The target is a bacterial gamma-glutamylcyclotransferase: MEDNLAEQVTIFFYGLFMDPEALEAKGLRPSRSRQAYVERFALILGARATLRPGGEGRVYGTIMRLTHAEVDQLYSEPSVAAYRPEPVLARLTDGTAELALCFNLPVAPQGPIGNPEYAAALQAVARKIGLPDEYIAEISR

The starting binder is a nanobody (VHH): QLQLVESGGGLVQAGGSMRLSCAASRNTYDYVMGWHRQAPGKQRELVAKIVITVTDYADSVKGRFTISRDNTKNTVYLQMNSLKVEDTAVYYCAAKSLLSPPEYWGQGTQVTVSS

Modelled complex:
């Protein structure tokens, strides 16, 4: 069987897809899932999540490898079809870095309208995959 | 476009147990999945819900009912223990995306608890 890793894209996930089980449930086969973070970004939570550059913030998540076809399949779903790829430098827990793509909304969620069920779900996923407790506590804010 | 099919209902004696299943036509990982019930002459009420790993229950069923899911089968379960006559109802599976309406509903499965 061919080594699929040579044709894969590294993705930084910070939303519900940061759990490999979410992708496996969709019939995808992510590989090399590892905890990671990006520096100088803020997680913006409205009806859904996105990243924006800013400040001294740190956003935690997971890097995974997927094929281009798998990425296309994932982001073809109506609920996430508005997301667009942007490059980021993902840092691993040992401080080393990998170039990755992350998928963000071109227009940040407007206003103070939140999605408390989404925020609670994101917190649950973050806890399940073992992100730092202090980061998890900040998600519900 | 999301279809939900309940199964596992039937007749059971008070004190008994029963497990309901809700099969979804596609993955529901990022959905709030729930069980509701409607007793004769009453309004439909939420019984249990699950999103990711977080569960919530109506007070009347806490400690007796357990909601769970198997994402590999796109199926949500309701384990009902220590059943009471007042648990008699049609049980409906419901799904709501975290990101948007609408809610999707199954056709229901009858649970009848005899004394």
């Amino acid at each position: 069987m061919e080594d699929n890793l040579a044709e894969q894209v590294t993705i930084f996930f910070y939303g519900l897809f940061m759990d490999p089980e979410a992708l496996e449930a969709k019939g995808l086969r992510p590989s090399r899932s590892r905890q990671a973070y990006v520096e100088r970004f803020a997680l913006i939570l409205g009806a859904r999540a996105t990243l924006r550059p800013g400040g001294e913030g740190r956003v935690y998540g997971t890097i995974m490898r997927l094929t281009h076809a798998e990425v296309d399949q994932l982001y073809s779903e109506p609920s996430v079809a508005a997301y667009r790829p942007e490059p980021v430098l993902a840092r691993l827990t040992d401080g080393t870095a990998e170039l990755a793509l992350c998928f963000n909304l071109p227009v940040a969620p407007q206003g103070p309208i939140g999605n408390p069920e989404y925020a609670a779900a994101l917190q649950a996923v973050a806890r399940k995959i073992g992100l730092p407790d202090e980061y998890i506590a900040e998600i519900s804010r | 476009q999301l279809q939900l099919v309940e199964s596992g209902g039937g007749l059971v004696q008070a004190g008994g147990s029963m497990r309901l299943s809700c099969a979804a036509s596609r993955n529901t990982y990022d959905y709030v999945m729930g069980w509701h019930r409607q007793a004769p002459g009453k309004q439909r009420e939420l019984v249990a819900k699950i999103v990711i790993t977080v569960t919530d229950y109506a007070d009347s069923v806490k400690g007796r009912f357990t909601i769970s899911r198997d994402n590999t089968k796109n199926t949500v379960y309701l384990q009902m223990n220590s059943l009471k006559v007042e648990d008699t109802a049609v049980y409906y599976c419901a799904a709501k995306s975290l990101l948007s309406p609408p809610e999707y509903w199954g056709q229901g499965t009858q649970v009848t608890v005899s004394s």

The site spans two helical stretches of the target, around Ala22 and Ala121, and neighbouring loops that carry Asp19, Arg48 and Asn115. Numbering is sequential along each chain and follows no antibody scheme.

In the starting binder, Asn27 and Tyr29 of CDR1 and framework Asn71 meet the target between Asp19 and Ala25. Ile52 of CDR2 lies against the other helix, while Leu98 and Leu99 of CDR3 reach the beginning of that helix and the loops. All structures and outcomes here are computed, with a prediction of the interface standing in for any laboratory measurement. Each candidate is compared with its parent, the best design up to that point.

## Candidate 1: L99Y

Leu99 in CDR3 rests against target Arg48 and Tyr118. With L99Y, the nanobody is more likely to bind, by the model, and becomes the parent. Tyrosine keeps both contacts, reaches target Ser79 and hydrogen-bonds to Arg48. Its flat ring probably covers this patch better than leucine does.

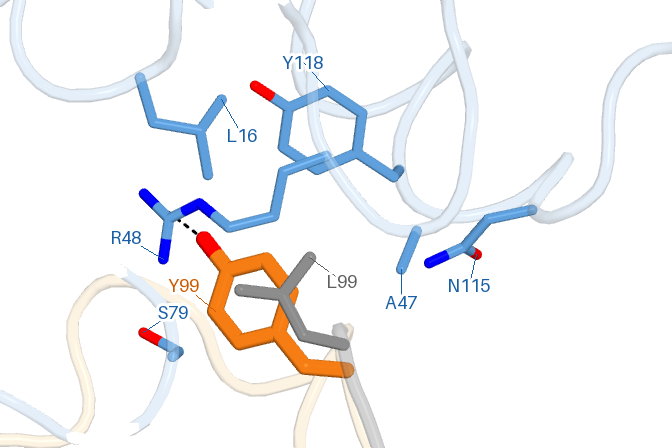
L99Y, with the old side chain in gray, the new one in orange, and target residues including Arg48, Ser79 and Tyr118 in blue. These views use one predicted model apiece and draw its polar contacts as dashes; the text goes by what most predictions agree on, which may be fewer bonds.

## Candidate 2: Y29V+V32Y

Both swaps fall in CDR1, where Tyr29 hydrogen-bonds to target Asp19 and touches Glu21 and Ala22, and Val32 grazes target Glu117. The candidate comes out far behind in the prediction, with no reliable placement on the target. Losing one tyrosine or crowding in the other could be responsible.

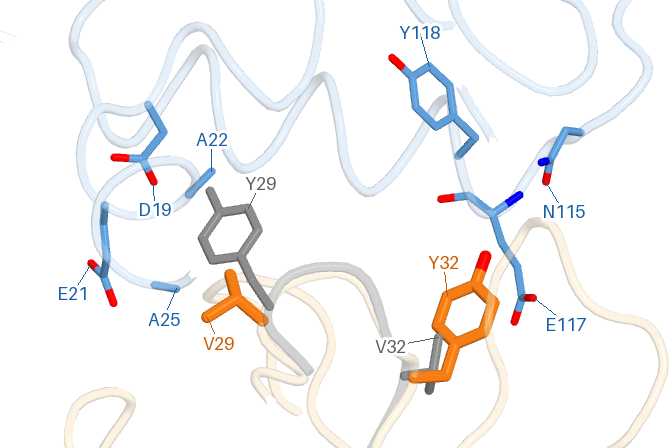
Y29V+V32Y laid onto the parent's pose, near target Asp19, Glu21, Ala22 and Glu117.

## Candidate 3: T28I+Y99L

Thr28 in CDR1 has no consistent partner, whereas Tyr99 engages target Arg48, Ser79 and Tyr118. By the model, this pair makes binding less likely. Ile28 also finds no partner, and Leu99 retains only target Tyr118. Reversing the earlier aromatic gain is the simplest explanation.

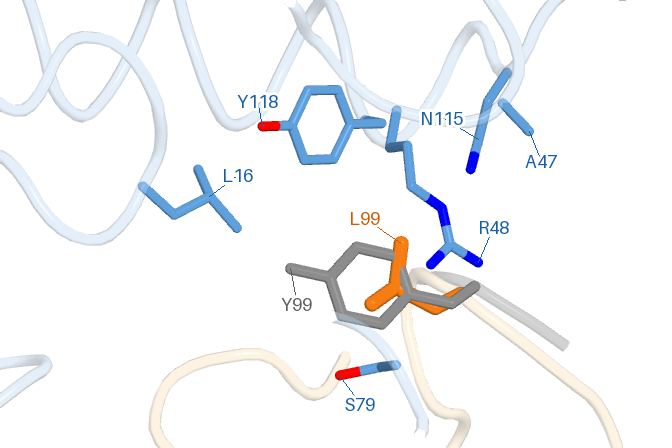
Y99L beside target Arg48, Ser79 and Tyr118.

## Candidate 4: Y29F+L98V

Tyr29 bonds to target Asp19, while Leu98 in CDR3 contacts target Glu117 and Ala121 and makes a backbone hydrogen bond to Asn115. The prediction puts this candidate far behind. The binder shifts, bringing Phe29 against target Phe17, Ala22 and Lys26, and Val98 into a backbone bond with target Tyr118. Binder Ile52 leaves target Ala121 and Ala124. The lost Asp19 bond may release the pose, although the swaps are not separated here.

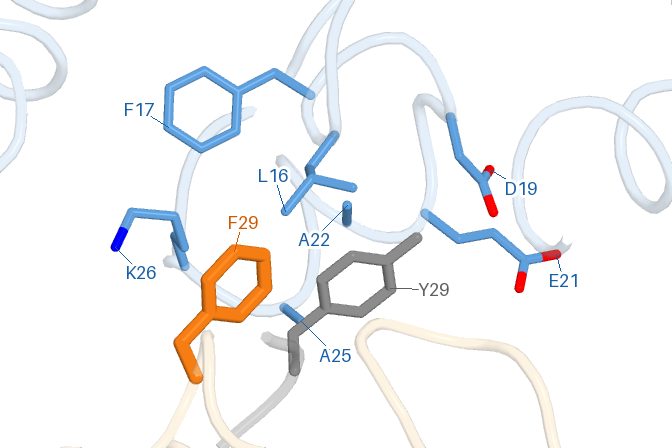
Y29F among target Phe17, Asp19, Ala22 and Lys26.

## Candidate 5: Y29S+Y99F

These swaps replace the tyrosines that hydrogen-bond to target Asp19 and Arg48. The resulting nanobody is much less likely to bind, by the model. In a shifted pose, Ser29 bonds to target Lys26, while Phe99 stays against target Arg48 and Tyr118. Serine has a hydroxyl but is probably too short to present it where Tyr29 does.

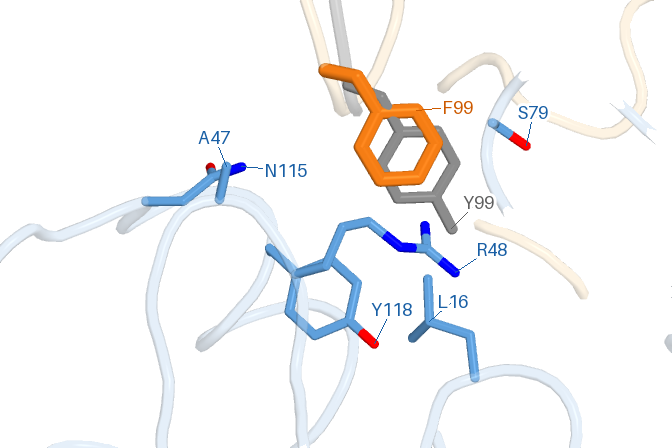
Y99F with target Arg48, Ser79 and Tyr118.

## Candidate 6: V32D

Val32 in CDR1 makes only glancing contact with target Glu117. Aspartate here leaves the candidate far behind in the prediction, and no dependable pose emerges. Repulsion from that glutamate is plausible, as is a disturbance of the binder's own packing, but there are no contacts to decide between them.

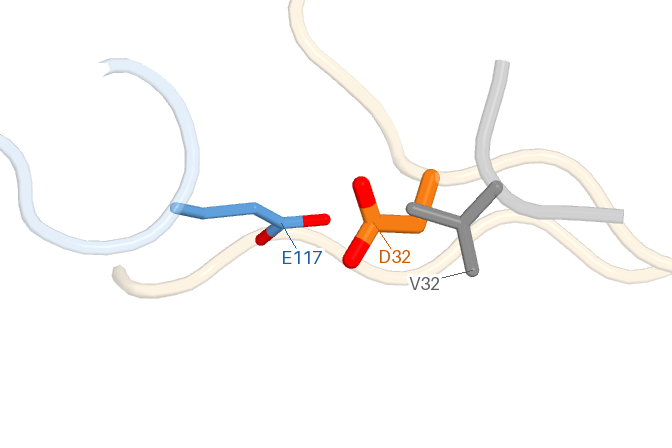
V32D next to target Glu117.

## Candidate 7: Y99W

The parent's Tyr99 lies against target Arg48, Ser79 and Tyr118 and hydrogen-bonds to the arginine. Tryptophan makes binding less likely, by the model. It touches the same residues without the hydrogen bond. The cost could come from that missing bond or from a poorer fit of the larger ring.

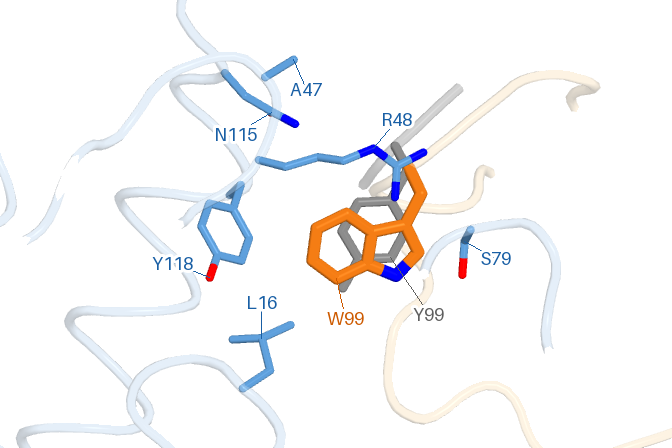
Y99W near target Arg48, Ser79 and Tyr118.

## Candidate 8: Y99E

This swap puts a negative charge where Tyr99 meets the positive Arg48 of the target. The candidate comes out behind in the prediction. Glu99 forms a salt bridge with that arginine but gives up target Ser79 and Tyr118. Charge pairing apparently does not replace the broad contact of a ring.

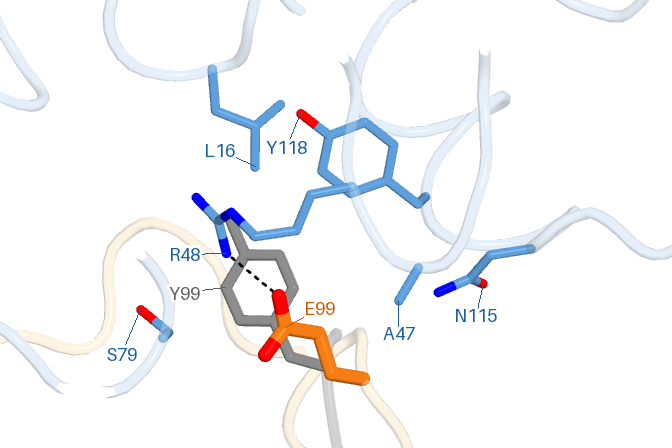
Y99E alongside target Arg48, Ser79 and Tyr118.

## Candidate 9: Y29F

Only the hydroxyl is removed from Tyr29, the binder's partner for target Asp19. By the model, binding becomes much less likely. Phe29 settles against target Ala22 and Lys26, and binder Ile52 again leaves target Ala121 and Ala124 as the pose shifts. This isolated swap suggests that the Asp19 bond positions the whole nanobody, which fits the large losses in the other candidates that replace Tyr29.

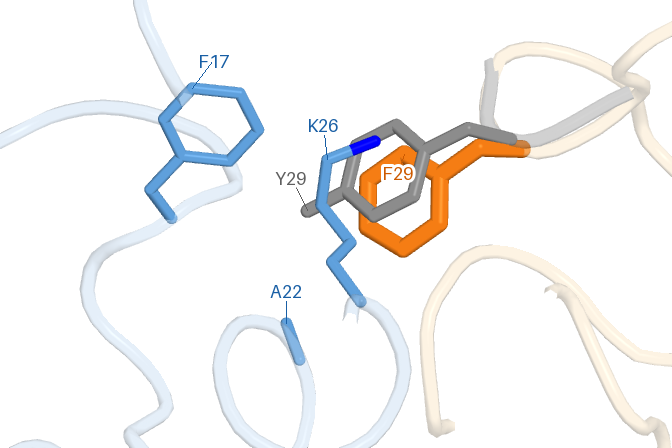
Y29F, with the parent laid onto the new pose, near target Phe17, Ala22 and Lys26.

## Candidate 10: D30E+V51L

Asp30 in CDR1 only just reaches target Leu16 and Arg48, and Val51 in CDR2 skims target Ala121. Lengthening both puts the candidate ahead in the prediction, and it becomes the parent. Glu30 touches target Leu16 and forms salt bridges with Lys26 and Arg48, despite the like charge of target Glu77 nearby. Leu51 sits against target Ala121. Extra reach probably closes gaps while preserving each side chain's chemistry, though neither swap can take sole credit.

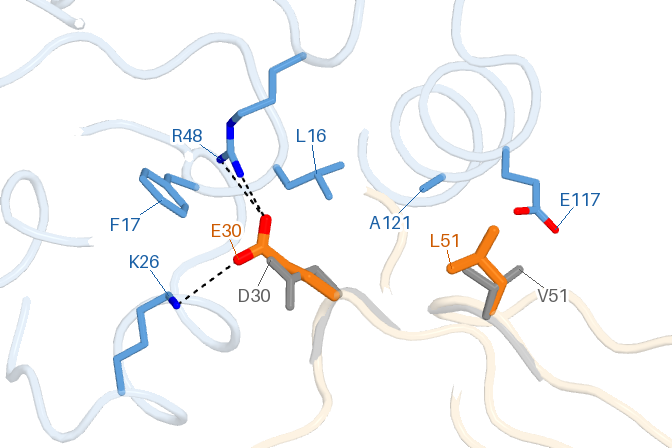
D30E+V51L with target Leu16, Lys26, Arg48 and Ala121.

## Candidate 11: I52L+Y99P

Ile52 in CDR2 covers target Ala121, Ala124 and Val125, and Tyr99 occupies the patch around target Arg48. This candidate is far less likely to bind, by the model. The pose moves, Leu52 trades target Ala124 for Leu16, and Pro99 touches only target Ala47. Binder Glu30 also loses its bridge to target Arg48. Proline removes the aromatic surface and may distort CDR3, while leucine's different branching may add to the loss.

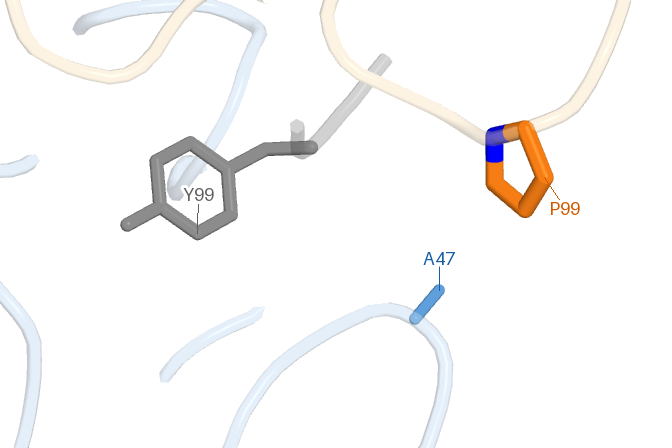
Y99P, with the parent laid onto the new pose, beside target Ala47.

## Candidate 12: K96R+Y99F

In CDR3, Lys96 forms a salt bridge with target Glu117, and Tyr99 hydrogen-bonds to target Arg48. The candidate comes out about level in the prediction, so the parent stays. Arg96 preserves the bridge, and Phe99 contacts target Ala47, Arg48, Ser79 and Tyr118, although binder Glu30 loses its bridge to target Lys26. The ring at position 99 seems to matter more than its hydroxyl.

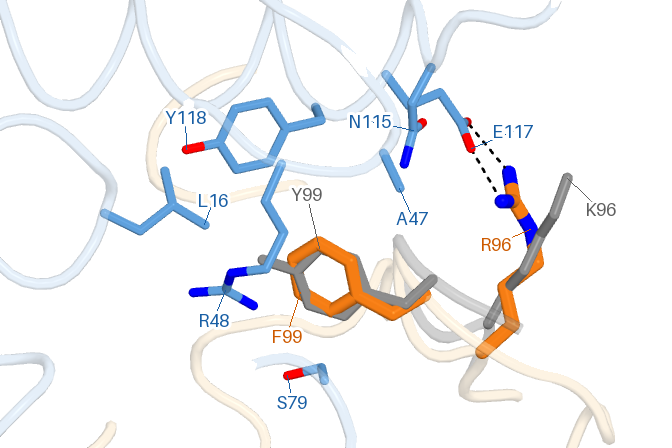
K96R+Y99F near target Ala47, Arg48, Glu117 and Tyr118.

## Candidate 13: D56E+Y99F

Asp56 in CDR2 makes no lasting target contact, and Tyr99 again supplies the bond to target Arg48. By the model, the candidate is about as likely to bind as the parent, which is retained. Glu56 remains unengaged, and Phe99 repeats its contacts from the previous candidate. A second tie suggests that tryptophan's drawback is size or shape, and that Y29S drives the loss in candidate 5.

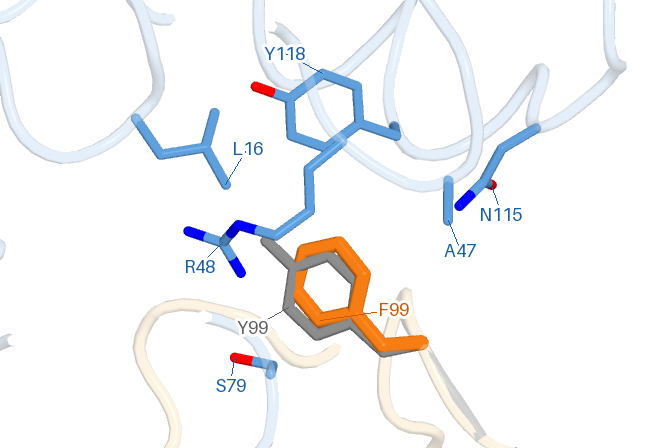
Y99F among target Ala47, Arg48, Ser79 and Tyr118.

## Candidate 14: N27S+V54I

Asn27 in CDR1 touches target Ala25, while Val54 in CDR2 brushes target Ala124. The pair comes out ahead in the prediction and is carried forward. Ser27 contacts target Ala25 and Lys26, and Ile54 spans target Ala120 and Ala124. Framework Asn74 gains a hydrogen bond to the backbone of target Ala25, while binder Glu30 leaves target Leu16. Serine may let CDR1 settle closer as isoleucine fills space over the alanines, but their contributions are not separated.

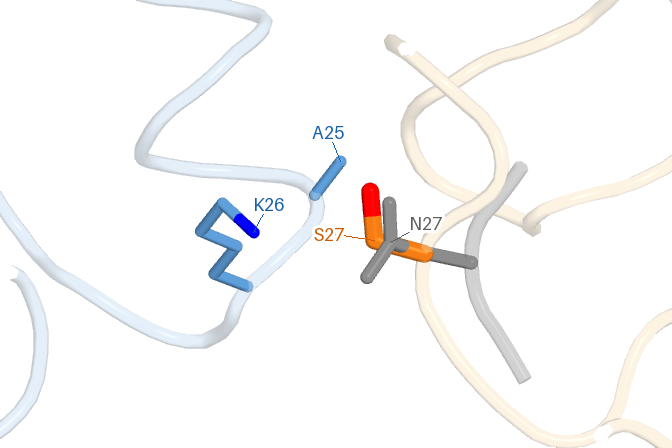
N27S beside target Ala25 and Lys26.

## Candidate 15: S27A+I52L

Ser27 lies against target Ala25 and Lys26, and Ile52 against target Ala121, Ala124 and Val125. Swapping both makes binding much less likely, by the model. Ala27 has no stable contact, and Leu52 reaches only target Leu16. Binder Tyr29 loses some packing, and the Asn74 hydrogen bond disappears. Both candidates with Leu52 fall far behind, hinting that the helix suits isoleucine's shape, though that swap is never tested alone.

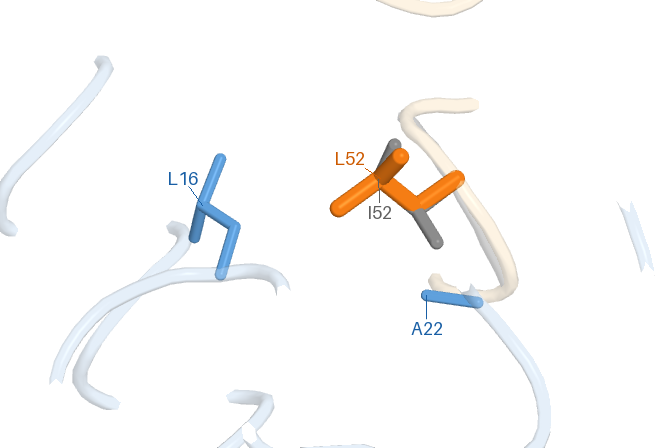
I52L, with the parent laid onto the new pose, near target Leu16 and Ala22.

## Candidate 16: T53D+Y99L

Thr53 in CDR2 lightly touches target Ala124 and Lys128, while Tyr99 covers target Arg48, Ser79 and Tyr118. In the prediction, this candidate falls far behind. Asp53 stays peripheral and forms no salt bridge with the lysine. Leu99 keeps only target Arg48, and binder Glu30 loses its bridge to target Lys26. Removing the ring probably contributes, but the contacts leave the role of Asp53 unclear.

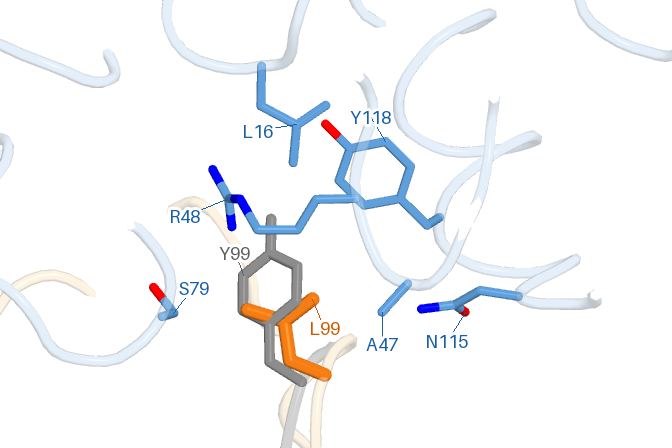
Y99L with target Arg48, Ser79 and Tyr118.

## Candidate 17: L51N+I54M

In the parent's CDR2, Leu51 contacts target Glu117 and Ala121, and Ile54 contacts target Ala120 and Ala124. The candidate is far less likely to bind, by the model. Asn51 hydrogen-bonds to the side chain and backbone of target Glu117, and Met54 keeps both alanines, so the local contacts do not explain the drop. Losses elsewhere, including binder Asn74 with target Ala25 and binder Leu98 with target Tyr118, suggest a poorer overall fit.

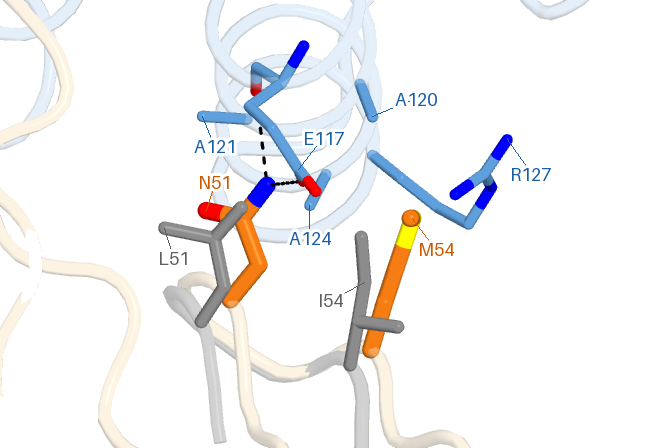
L51N+I54M near target Glu117, Ala120, Ala121 and Ala124.

## The best design and what the target favors

Candidate 14 is the best design overall and carries N27S+D30E+V51L+V54I+L99Y. It comes out far ahead of the starting nanobody in the prediction, with a confidently modelled interface.

Its sequence is: QLQLVESGGGLVQAGGSMRLSCAASRSTYEYVMGWHRQAPGKQRELVAKILITITDYADSVKGRFTISRDNTKNTVYLQMNSLKVEDTAVYYCAAKSLYSPPEYWGQGTQVTVSS

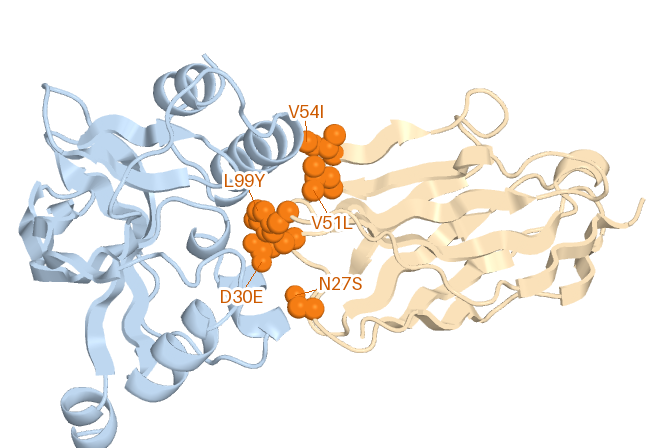
The whole final complex, with the target in pale blue, the binder in pale orange and the side chains that differ from the start as orange spheres.

The predictions favor two aromatic anchors on the binder, with different needs. Position 29 calls for tyrosine, whose hydroxyl reaches target Asp19 and appears to set the pose. Position 99 calls for a single aromatic ring against target Arg48, Ser79 and Tyr118. Phenylalanine appears tolerated there, while leucine, tryptophan and glutamate fall behind.

Around these anchors, the evidence comes from paired swaps. It favors branched hydrophobic side chains in CDR2, namely Leu51, Ile52 and Ile54, along the target's alanine-rich helix. In CDR1 it favors a small Ser27 beside target Ala25, and a Glu30 long enough to bridge target Lys26 and Arg48. Either lysine or arginine at binder position 96 pairs with target Glu117.

The predictions argue against removing the Tyr29 hydroxyl or placing aspartate at binder position 32, and less directly against leucine at 52 and proline at 99. They also suggest that a new salt bridge or hydrogen bond is a poor trade at this site when established packing is lost with it.